Binding a strand of a bacterial DUF192 domain

A leucine lies at the centre of this site on a bacterial DUF192 domain-containing protein, in an extended loop whose backbone can pair with a binder strand. The starting design, a 79-residue minibinder, lays its third strand along this loop and rests its second helix beside it. Every structure and effect described here comes from computational prediction, not from measurement.

Target: MKHFFVVISFLFIFACQGSHEKKQPSLPPPPSQPTASLATKQGNFVLQLEIANTPEKREQGLMHRTDLGDDKAMLFIWDENVLSSFWMKDTPTALDIIFLNDKKVVTYIAPDNKPLSEDLITPLKPFRYALEVKAGFALKTGLKVGDIIEFSLP

Starting design: MEDSKKRRVILFRAPLGGSLEDADKYELDYRTIEEVIEFLREKKFSDEQIELIREALEYMEEEGLNSLILRIEIPDPRD

Computed backbone of the complex, before any changes:
């Protein structure tokens, strides 16, 4: 019995039109992932961000999310200063919630919030931003009230 | 202090877990914190809620934030 071999000859004429994989330097790199960064006595830390900048995204938050890594967070953004409450409803991952004013100064930290709790978390000061991160982040990094968190947003 | 920025309070009062679309909404331009406090008394806010809001407005003034809109989202207690 003869085995049938199909030989496909691919004649790649590499067109040296300027070897323009390097024309890709004329293309900007993809936009950077949004990040938050902080420097504390414990070191320098970077978080990869998901952005909640609409009412719908802010209400959803991290509900039903089980895949939050130690280097990831959700950044909540308002167009104005807000006094409002958070909760852990439908949120299966324990979180630290960090509240920042318009100057990106930490004004309140709600640490180690219990999964699925419907207890309200109400900061006593207006905030412009909130950062939801896996529980233990504030303790590990030494983040405290008065620290500044820097954002790199597209 | 720059007068080009607005002093405004936007207040939402809704049942716990309720939609802000269904909330009681109040918008108030103000010159003094006491103007806001009198409005809150007329709307039957609790003394605790009024004190929370007073402290928030005082904080904004101290930090130079009074040229910004303060949005307040206060849930009603569960019945």
């Amino acid at each position: 019995m003869k085995h049938f071999f199909v030989v496909i000859s691919f004649l790649f004429i590499f067109a040296c039109q300027g070897s323009h994989e390097k024309k890709q330097p004329s293309l900007p790199p993809p936009p950077s992932q949004p990040t938050a960064s902080l420097a504390t006595k414990q070191g320098n830390f970077v978080l990869q961000l998901e952005i909640a900048n609409t009412p719908e995204k802010r209400e959803q938050g991290l509900m039903h999310r089980t895949d939050l890594g130690d280097d990831k967070a959700m950044l909540f953004i308002w167009d104005e200063n807000v006094l409002s409450s958070f909760w852990m409803k439908d949120t299966p991952t324990a979180l630290d919630i960090i509240f920042l004013n318009d100057k990106k100064v930490v004004t309140y930290i709600a640490p180690d919030n219990k999964p699925l709790s419907e207890d309200l978390i109400t900061p006593l000061k207006p905030f412009r931003y909130a950062l939801e991160v896996k529980a233990g982040f504030a303790l590990k990094t030494g983040l405290k009230v008065g620290d500044i968190i820097e954002f790199s947003l597209p | 202090m720059e007068d080009s920025k607005k002093r405004r309070v936007i207040l939402f009062r809704a049942p716990l877990g309720g939609s802000l679309e269904d909330a009681d909404k109040y918008e108030l331009d103000y010159r003094t914190i006491e103007e806001v406090i009198e409005f809150l008394r007329e709307k039957k806010f609790s003394d605790e809620q009024i004190e929370l809001i007073r402290e928030a407005l005082e904080y904004m003034e101290e930090e130079g934030l009074n040229s910004l809109i303060l949005r307040i989202e206060i849930p009603d207690p569960r019945d």

Each mutant is made from, and compared with, the best design so far, called the incumbent. Mutations always refer to the binder.

1. Glu73Asn alters a third-strand residue that pairs its backbone with target Leu83, the central leucine, and both hydrogen-bonds to and packs against target Ser84. In the prediction, it seems to diminish affinity greatly. No reliable binding pose emerges, perhaps because the shorter, neutral side chain cannot reproduce the Ser84 interaction.

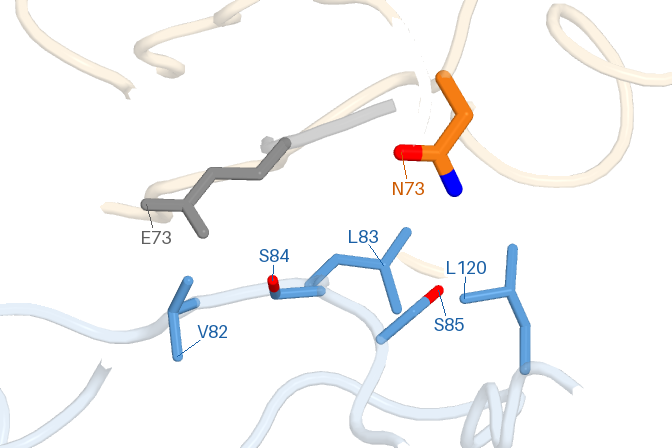
Glu73Asn, overlaid on the earlier pose near target Leu83 and Ser84, with the old side chain gray, the new one orange and target residues blue. These views use one predicted model apiece and draw its polar contacts as dashes; a bond that most other predictions lack is treated as absent in the text.

2. Gly17Leu/Leu68Gln/Glu73Gln combines another change at 73 with two in loops, where Gly17 grazes target Trp87 and Leu68 has no stable partner. Versus the incumbent, the mutant is predicted to bind worse. Leu17 packs against Trp87 and Gln68 hydrogen-bonds to target Asn81, but Gln73 retains only the backbone pairing. Losing Ser84 may outweigh the gains, although the mutations are not separated.

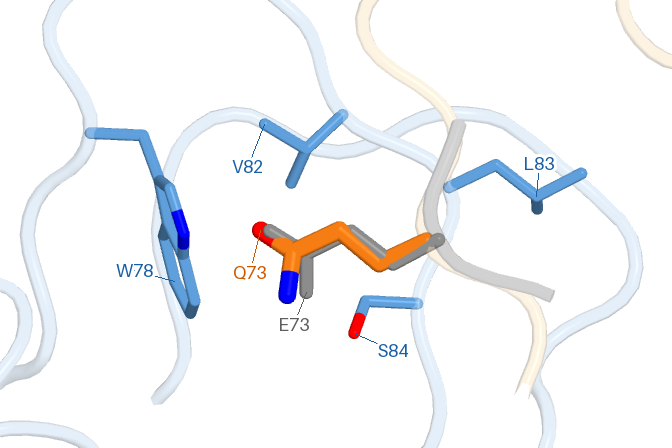
Glu73Gln with target Trp78, Val82, Leu83 and Ser84.

3. Glu73Asp keeps the charge of the residue facing target Ser84 but removes a methylene. Placed in the incumbent, it shifts predicted binding very unfavorably. The model finds no dependable pose, suggesting that a carboxylate needs sufficient reach here.

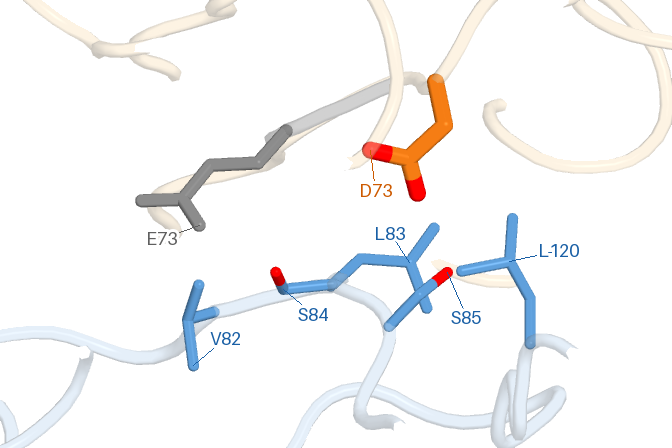
Glu73Asp, overlaid on the earlier pose near target Leu83 and Ser84.

4. Glu73Met gives the same Ser84 partner a long, nonpolar side chain. It appears to impair modelled binding severely, leaving the pose uncertain. Taken together, these mutants suggest that position 73 needs both the length and the carboxylate of glutamate.

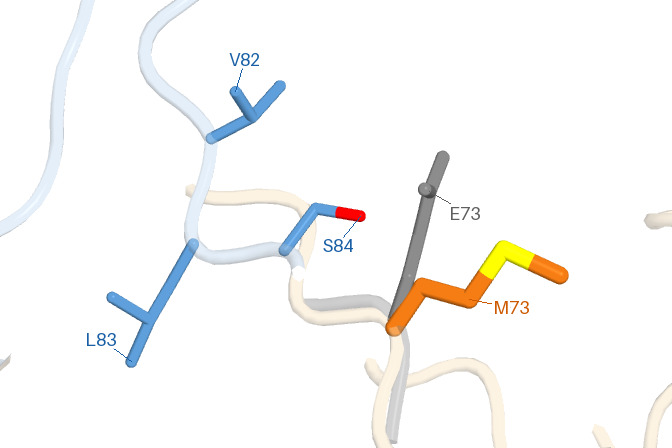
Glu73Met with target Val82, Leu83 and Ser84.

5. Gly17Ile/Met60Asn/Arg71Asn changes the glycine near target Trp87, a methionine lying against target Asn81 and Pro126, and a strand arginine. Arg71 forms a salt bridge with target Glu80, packs against Glu80 and Val82, and pairs its backbone with Asn81 and Leu83. The combination seems to diminish predicted affinity sharply. With no credible pose, the loss cannot be traced to one mutation.

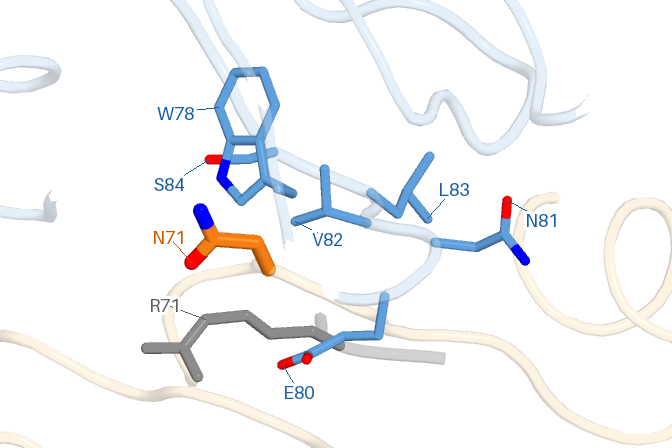
Arg71Asn, overlaid on the earlier pose near target Glu80, Asn81, Val82 and Leu83.

6. Leu52Lys replaces a helix residue that packs against target Leu83 and Leu124. Versus the incumbent, the mutant is expected to bind far worse. Lysine may be a poor substitute against these leucines, though no trustworthy pose is available to confirm it.

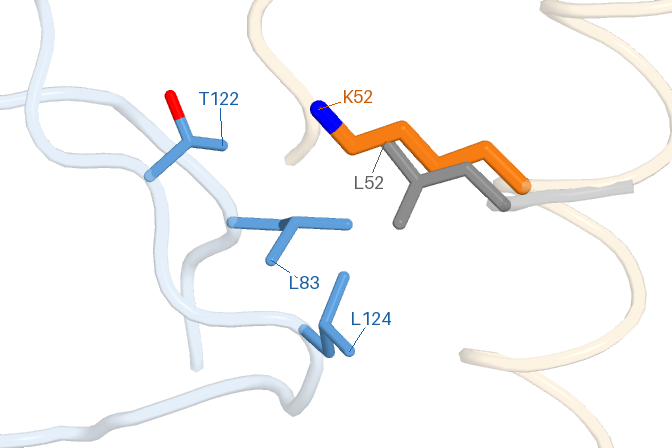
Leu52Lys with target Leu83, Thr122 and Leu124.

7. Met60Glu alters the helix residue lying against target Asn81 and Pro126. Placed in the incumbent, it shifts predicted binding favorably and is carried forward. Glu60 hydrogen-bonds to Asn81 while still resting on Pro126, and binder Ala56 gains contact with target Leu83. Glutamate probably suits this mixed surface by offering methylenes to the proline ring and a polar tip to the asparagine.

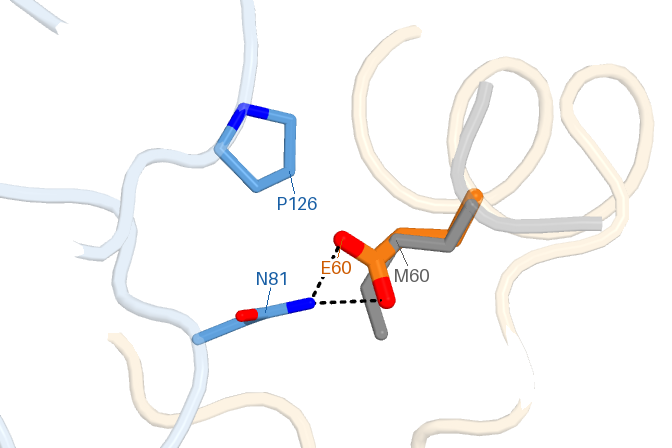
Met60Glu with target Asn81 and Pro126.

8. Leu52Lys/Ile53Arg/Pro75Asn changes the leucine packed against target Leu83 and Leu124, along with residues that only brush the target, Ile53 at Leu83 and Pro75 at Leu120. The set appears to impair computed binding severely, and no reliable pose results. Lys52 could suffice to explain this, given its earlier effect alone.

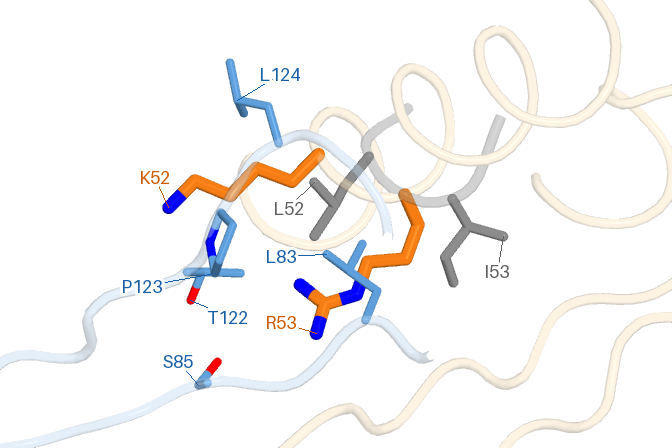
Leu52Lys and Ile53Arg with target Leu83, Thr122 and Leu124.

9. Tyr59Arg replaces a helix tyrosine that hydrogen-bonds to target Asn101 and lies against Lys125 and Pro126. It seems to diminish predicted affinity greatly. Arg59 keeps only the Lys125 contact, which now brings like charges together. Binder Glu73 gains packing on target Val82, but binder Arg71 approaches target Arg58, another positive charge. Repulsion and the lost ring packing are the likely costs.

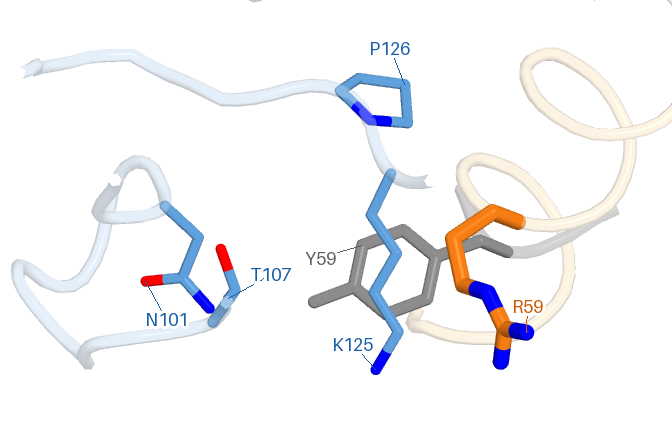
Tyr59Arg with target Asn101, Lys125 and Pro126.

10. Ile53Val/Leu65Ser/Leu70Arg alters the slight contact of Ile53 with target Leu83, the packing of Leu65 on target Lys103, and that of Leu70 against target Asn81, Val82 and Pro126. Versus the incumbent, the mutant is predicted to bind far worse. Its pose is unresolved. A charge in the largely nonpolar surroundings of position 70 is a plausible but unproven cause.

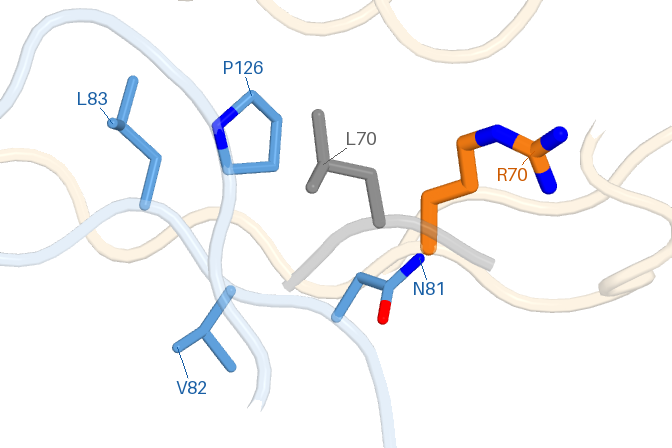
Leu70Arg with target Asn81, Val82, Leu83 and Pro126.

11. Glu60Trp/Ile69Asn/Leu70Ile changes the glutamate bonded to target Asn81, an isoleucine resting on target Glu80, and the leucine against Val82 and Pro126. Placed in the incumbent, the set shifts modelled binding very unfavorably, with no dependable pose. A bulky indole at 60 and altered branching at 70 may fit poorly around Pro126, but neither is tested alone.

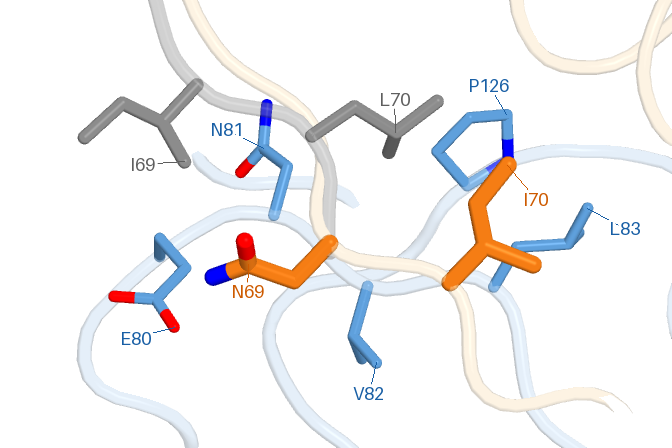
Leu70Ile and Ile69Asn, overlaid on the earlier pose near target Glu80, Val82 and Pro126.

12. Glu62Lys/Leu65His alters a helix residue with no lasting target contact and the loop leucine against target Lys103. The pair appears to improve predicted binding, and both are kept. His65 packs against and hydrogen-bonds to target Asp102, while Lys62 stays clear of the target. An imidazole probably suits this polar edge better than leucine, though Lys62 may contribute indirectly.

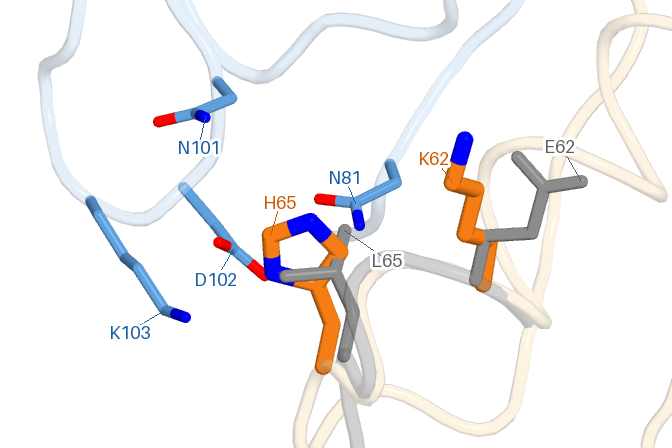
Leu65His and Glu62Lys with target Asn101, Asp102 and Lys103.

13. Leu52Arg/Arg71Glu/Pro75Arg changes the leucine against target Leu83 and Leu124, the arginine bridged to target Glu80, and the proline grazing target Leu120. The combination seems to enhance predicted affinity and becomes the incumbent. Arg52 packs against Leu83 and Thr122 and hydrogen-bonds to the backbone of Ser84, so this position can accept a positive charge. Glu71 gives up Glu80 but retains its backbone pairing and Val82 contact, and Arg75 forms a salt bridge with target Glu59.

Elsewhere, binder Leu20 makes a backbone hydrogen bond to target Glu59 and binder Glu73 bonds to target Trp78, although binder Glu21 nears the like-charged target Glu56. The added polar contacts plausibly explain the gain, which belongs to the three mutations jointly.

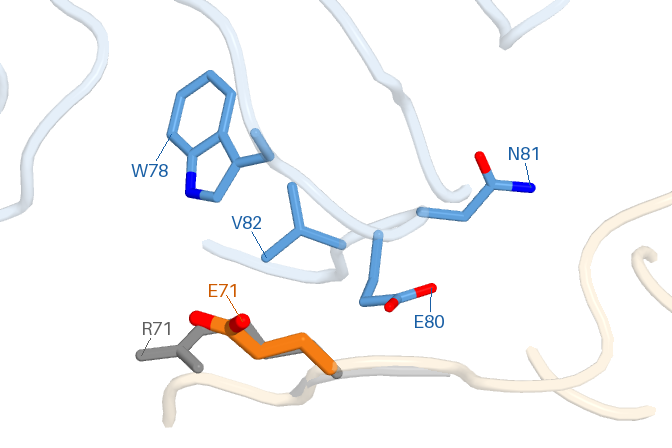
Arg71Glu with target Trp78, Glu80, Asn81 and Val82.

14. Ile69Thr/Glu73Asp/Ile74Thr alters the isoleucine on target Glu80, the glutamate bonded to target Trp78 and Ser84, and a residue without a regular partner. Versus the incumbent, the mutant is expected to bind worse. The pose moves: Thr69 now pairs with the target backbone at Asn81 and Leu83, binder Leu68 replaces Leu70 against Asn81 and Val82, and Asp73 merely skims target Leu120. The strand appears to slip by two residues, possibly because aspartate cannot anchor it.

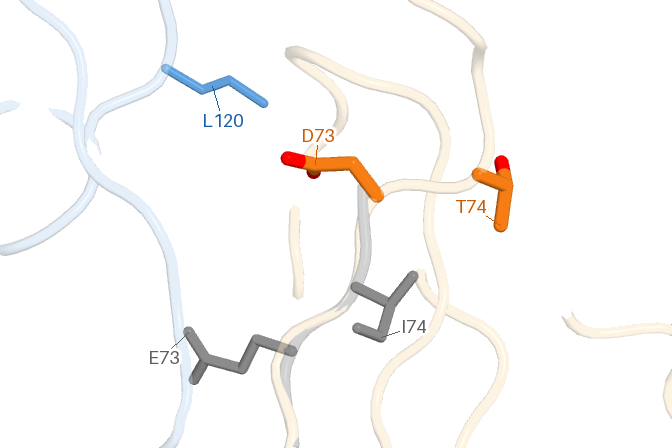
Glu73Asp and Ile74Thr near target Leu120, with the old binder overlaid on the new pose.

15. Ser4Gly changes a loop residue that makes no consistent target contact. Placed in the incumbent, it leaves predicted binding about where it was and is not kept. Gly4 likewise stays out of the interface.

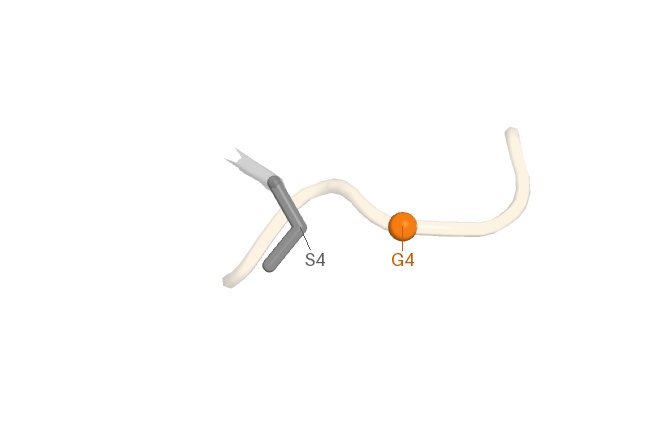
Ser4Gly, with the old binder overlaid on the new pose and no target residue near enough to draw.

16. Arg52Gln/Ile72Leu/Arg75His replaces the arginines bonded to target Ser84 and Glu59, and an isoleucine packed on target Leu83. The set appears to impair computed binding severely. Gln52 keeps only Leu83, while Leu72 and His75 have no stable partners. The pose moves, with binder Leu68 again supplanting Leu70, which suggests that the lost contacts help hold the strand in register.

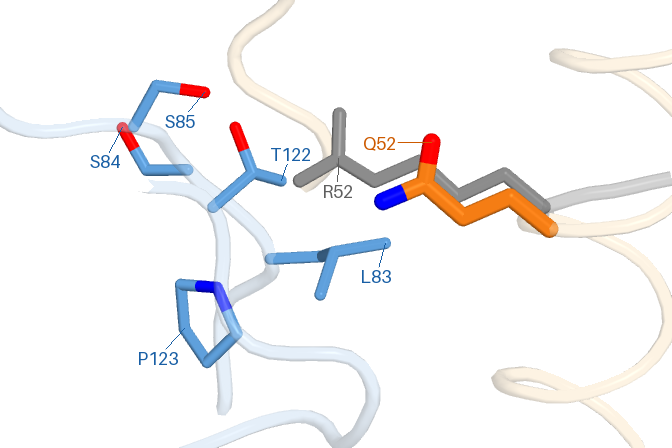
Arg52Gln with target Leu83, Ser84 and Thr122.

17. His65Met alters a histidine that, in the present incumbent, only brushes target Asp102 and Lys103. It seems to diminish predicted affinity. Met65 packs against Asp102, and the bond from binder Leu20 to target Glu59 disappears. Methionine may suit this polar edge less well, but the local contacts do not fully explain the loss.

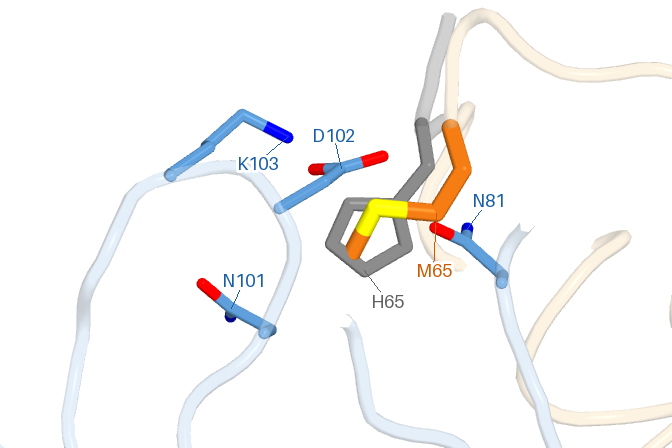
His65Met with target Asn101, Asp102 and Lys103.

18. Leu16Tyr/Tyr59His/Arg75Lys changes the leucine against target Trp87 and Leu120, the tyrosine on target Lys125 and Pro126, and the arginine bridged to target Glu59. Versus the incumbent, the mutant is predicted to bind worse. Tyr16 and Lys75 lose steady contact, His59 retains only Lys125, and the pose shifts, drawing binder Leu70 off Asn81, Val82 and Pro126. Weakened anchors probably allow the movement, though their separate shares are unknown.

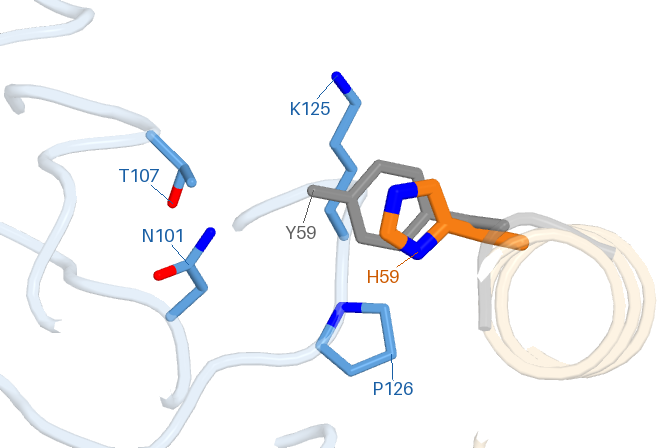
Tyr59His with target Asn101, Lys125 and Pro126.

The best design is mutant 13, which carries Leu52Arg/Met60Glu/Glu62Lys/Leu65His/Arg71Glu/Pro75Arg. It is predicted to bind far better than the starting design, with a confidently modelled interface.

Final design: MEDSKKRRVILFRAPLGGSLEDADKYELDYRTIEEVIEFLREKKFSDEQIERIREALEYEEKEGHNSLILEIEIRDPRD

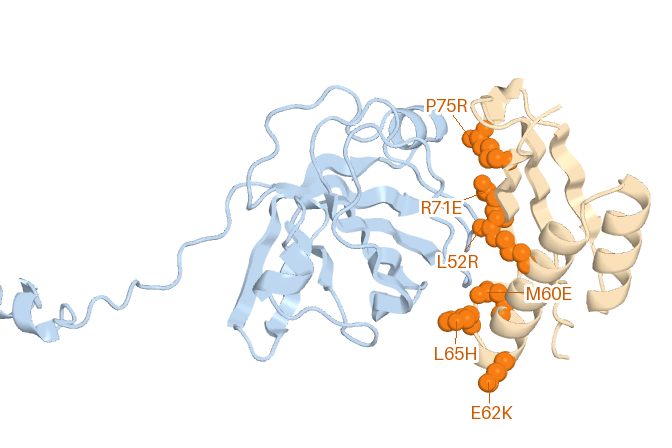
The final complex, with the target pale blue, the binder pale orange and side chains that differ from the start as orange spheres.

For this target, the predictions favor a binder strand whose residues 71 and 73 pair with the backbone at target Asn81 and Leu83. Position 73 is best filled by glutamate, which reaches target Ser84 and Trp78. Nonpolar packing comes from binder Leu70 against target Val82 and Pro126, Ile72 and Ala56 against Leu83, and Leu16 against Trp87 and Leu120. On the helix, they favor tyrosine at 59 over target Lys125 and Pro126, and glutamate at 60 for target Asn81. Histidine is preferred at 65, near target Asp102. Arginines at 52 and 75, reaching the target's Ser84 backbone and Glu59, are favored as a set with Glu71.

The predictions disfavor shorter or uncharged residues at 73, lysine at 52, arginine at 59 beside target Lys125, and methionine at 65. Combinations that replace Leu70 or loosen the strand's flanking anchors are also best avoided.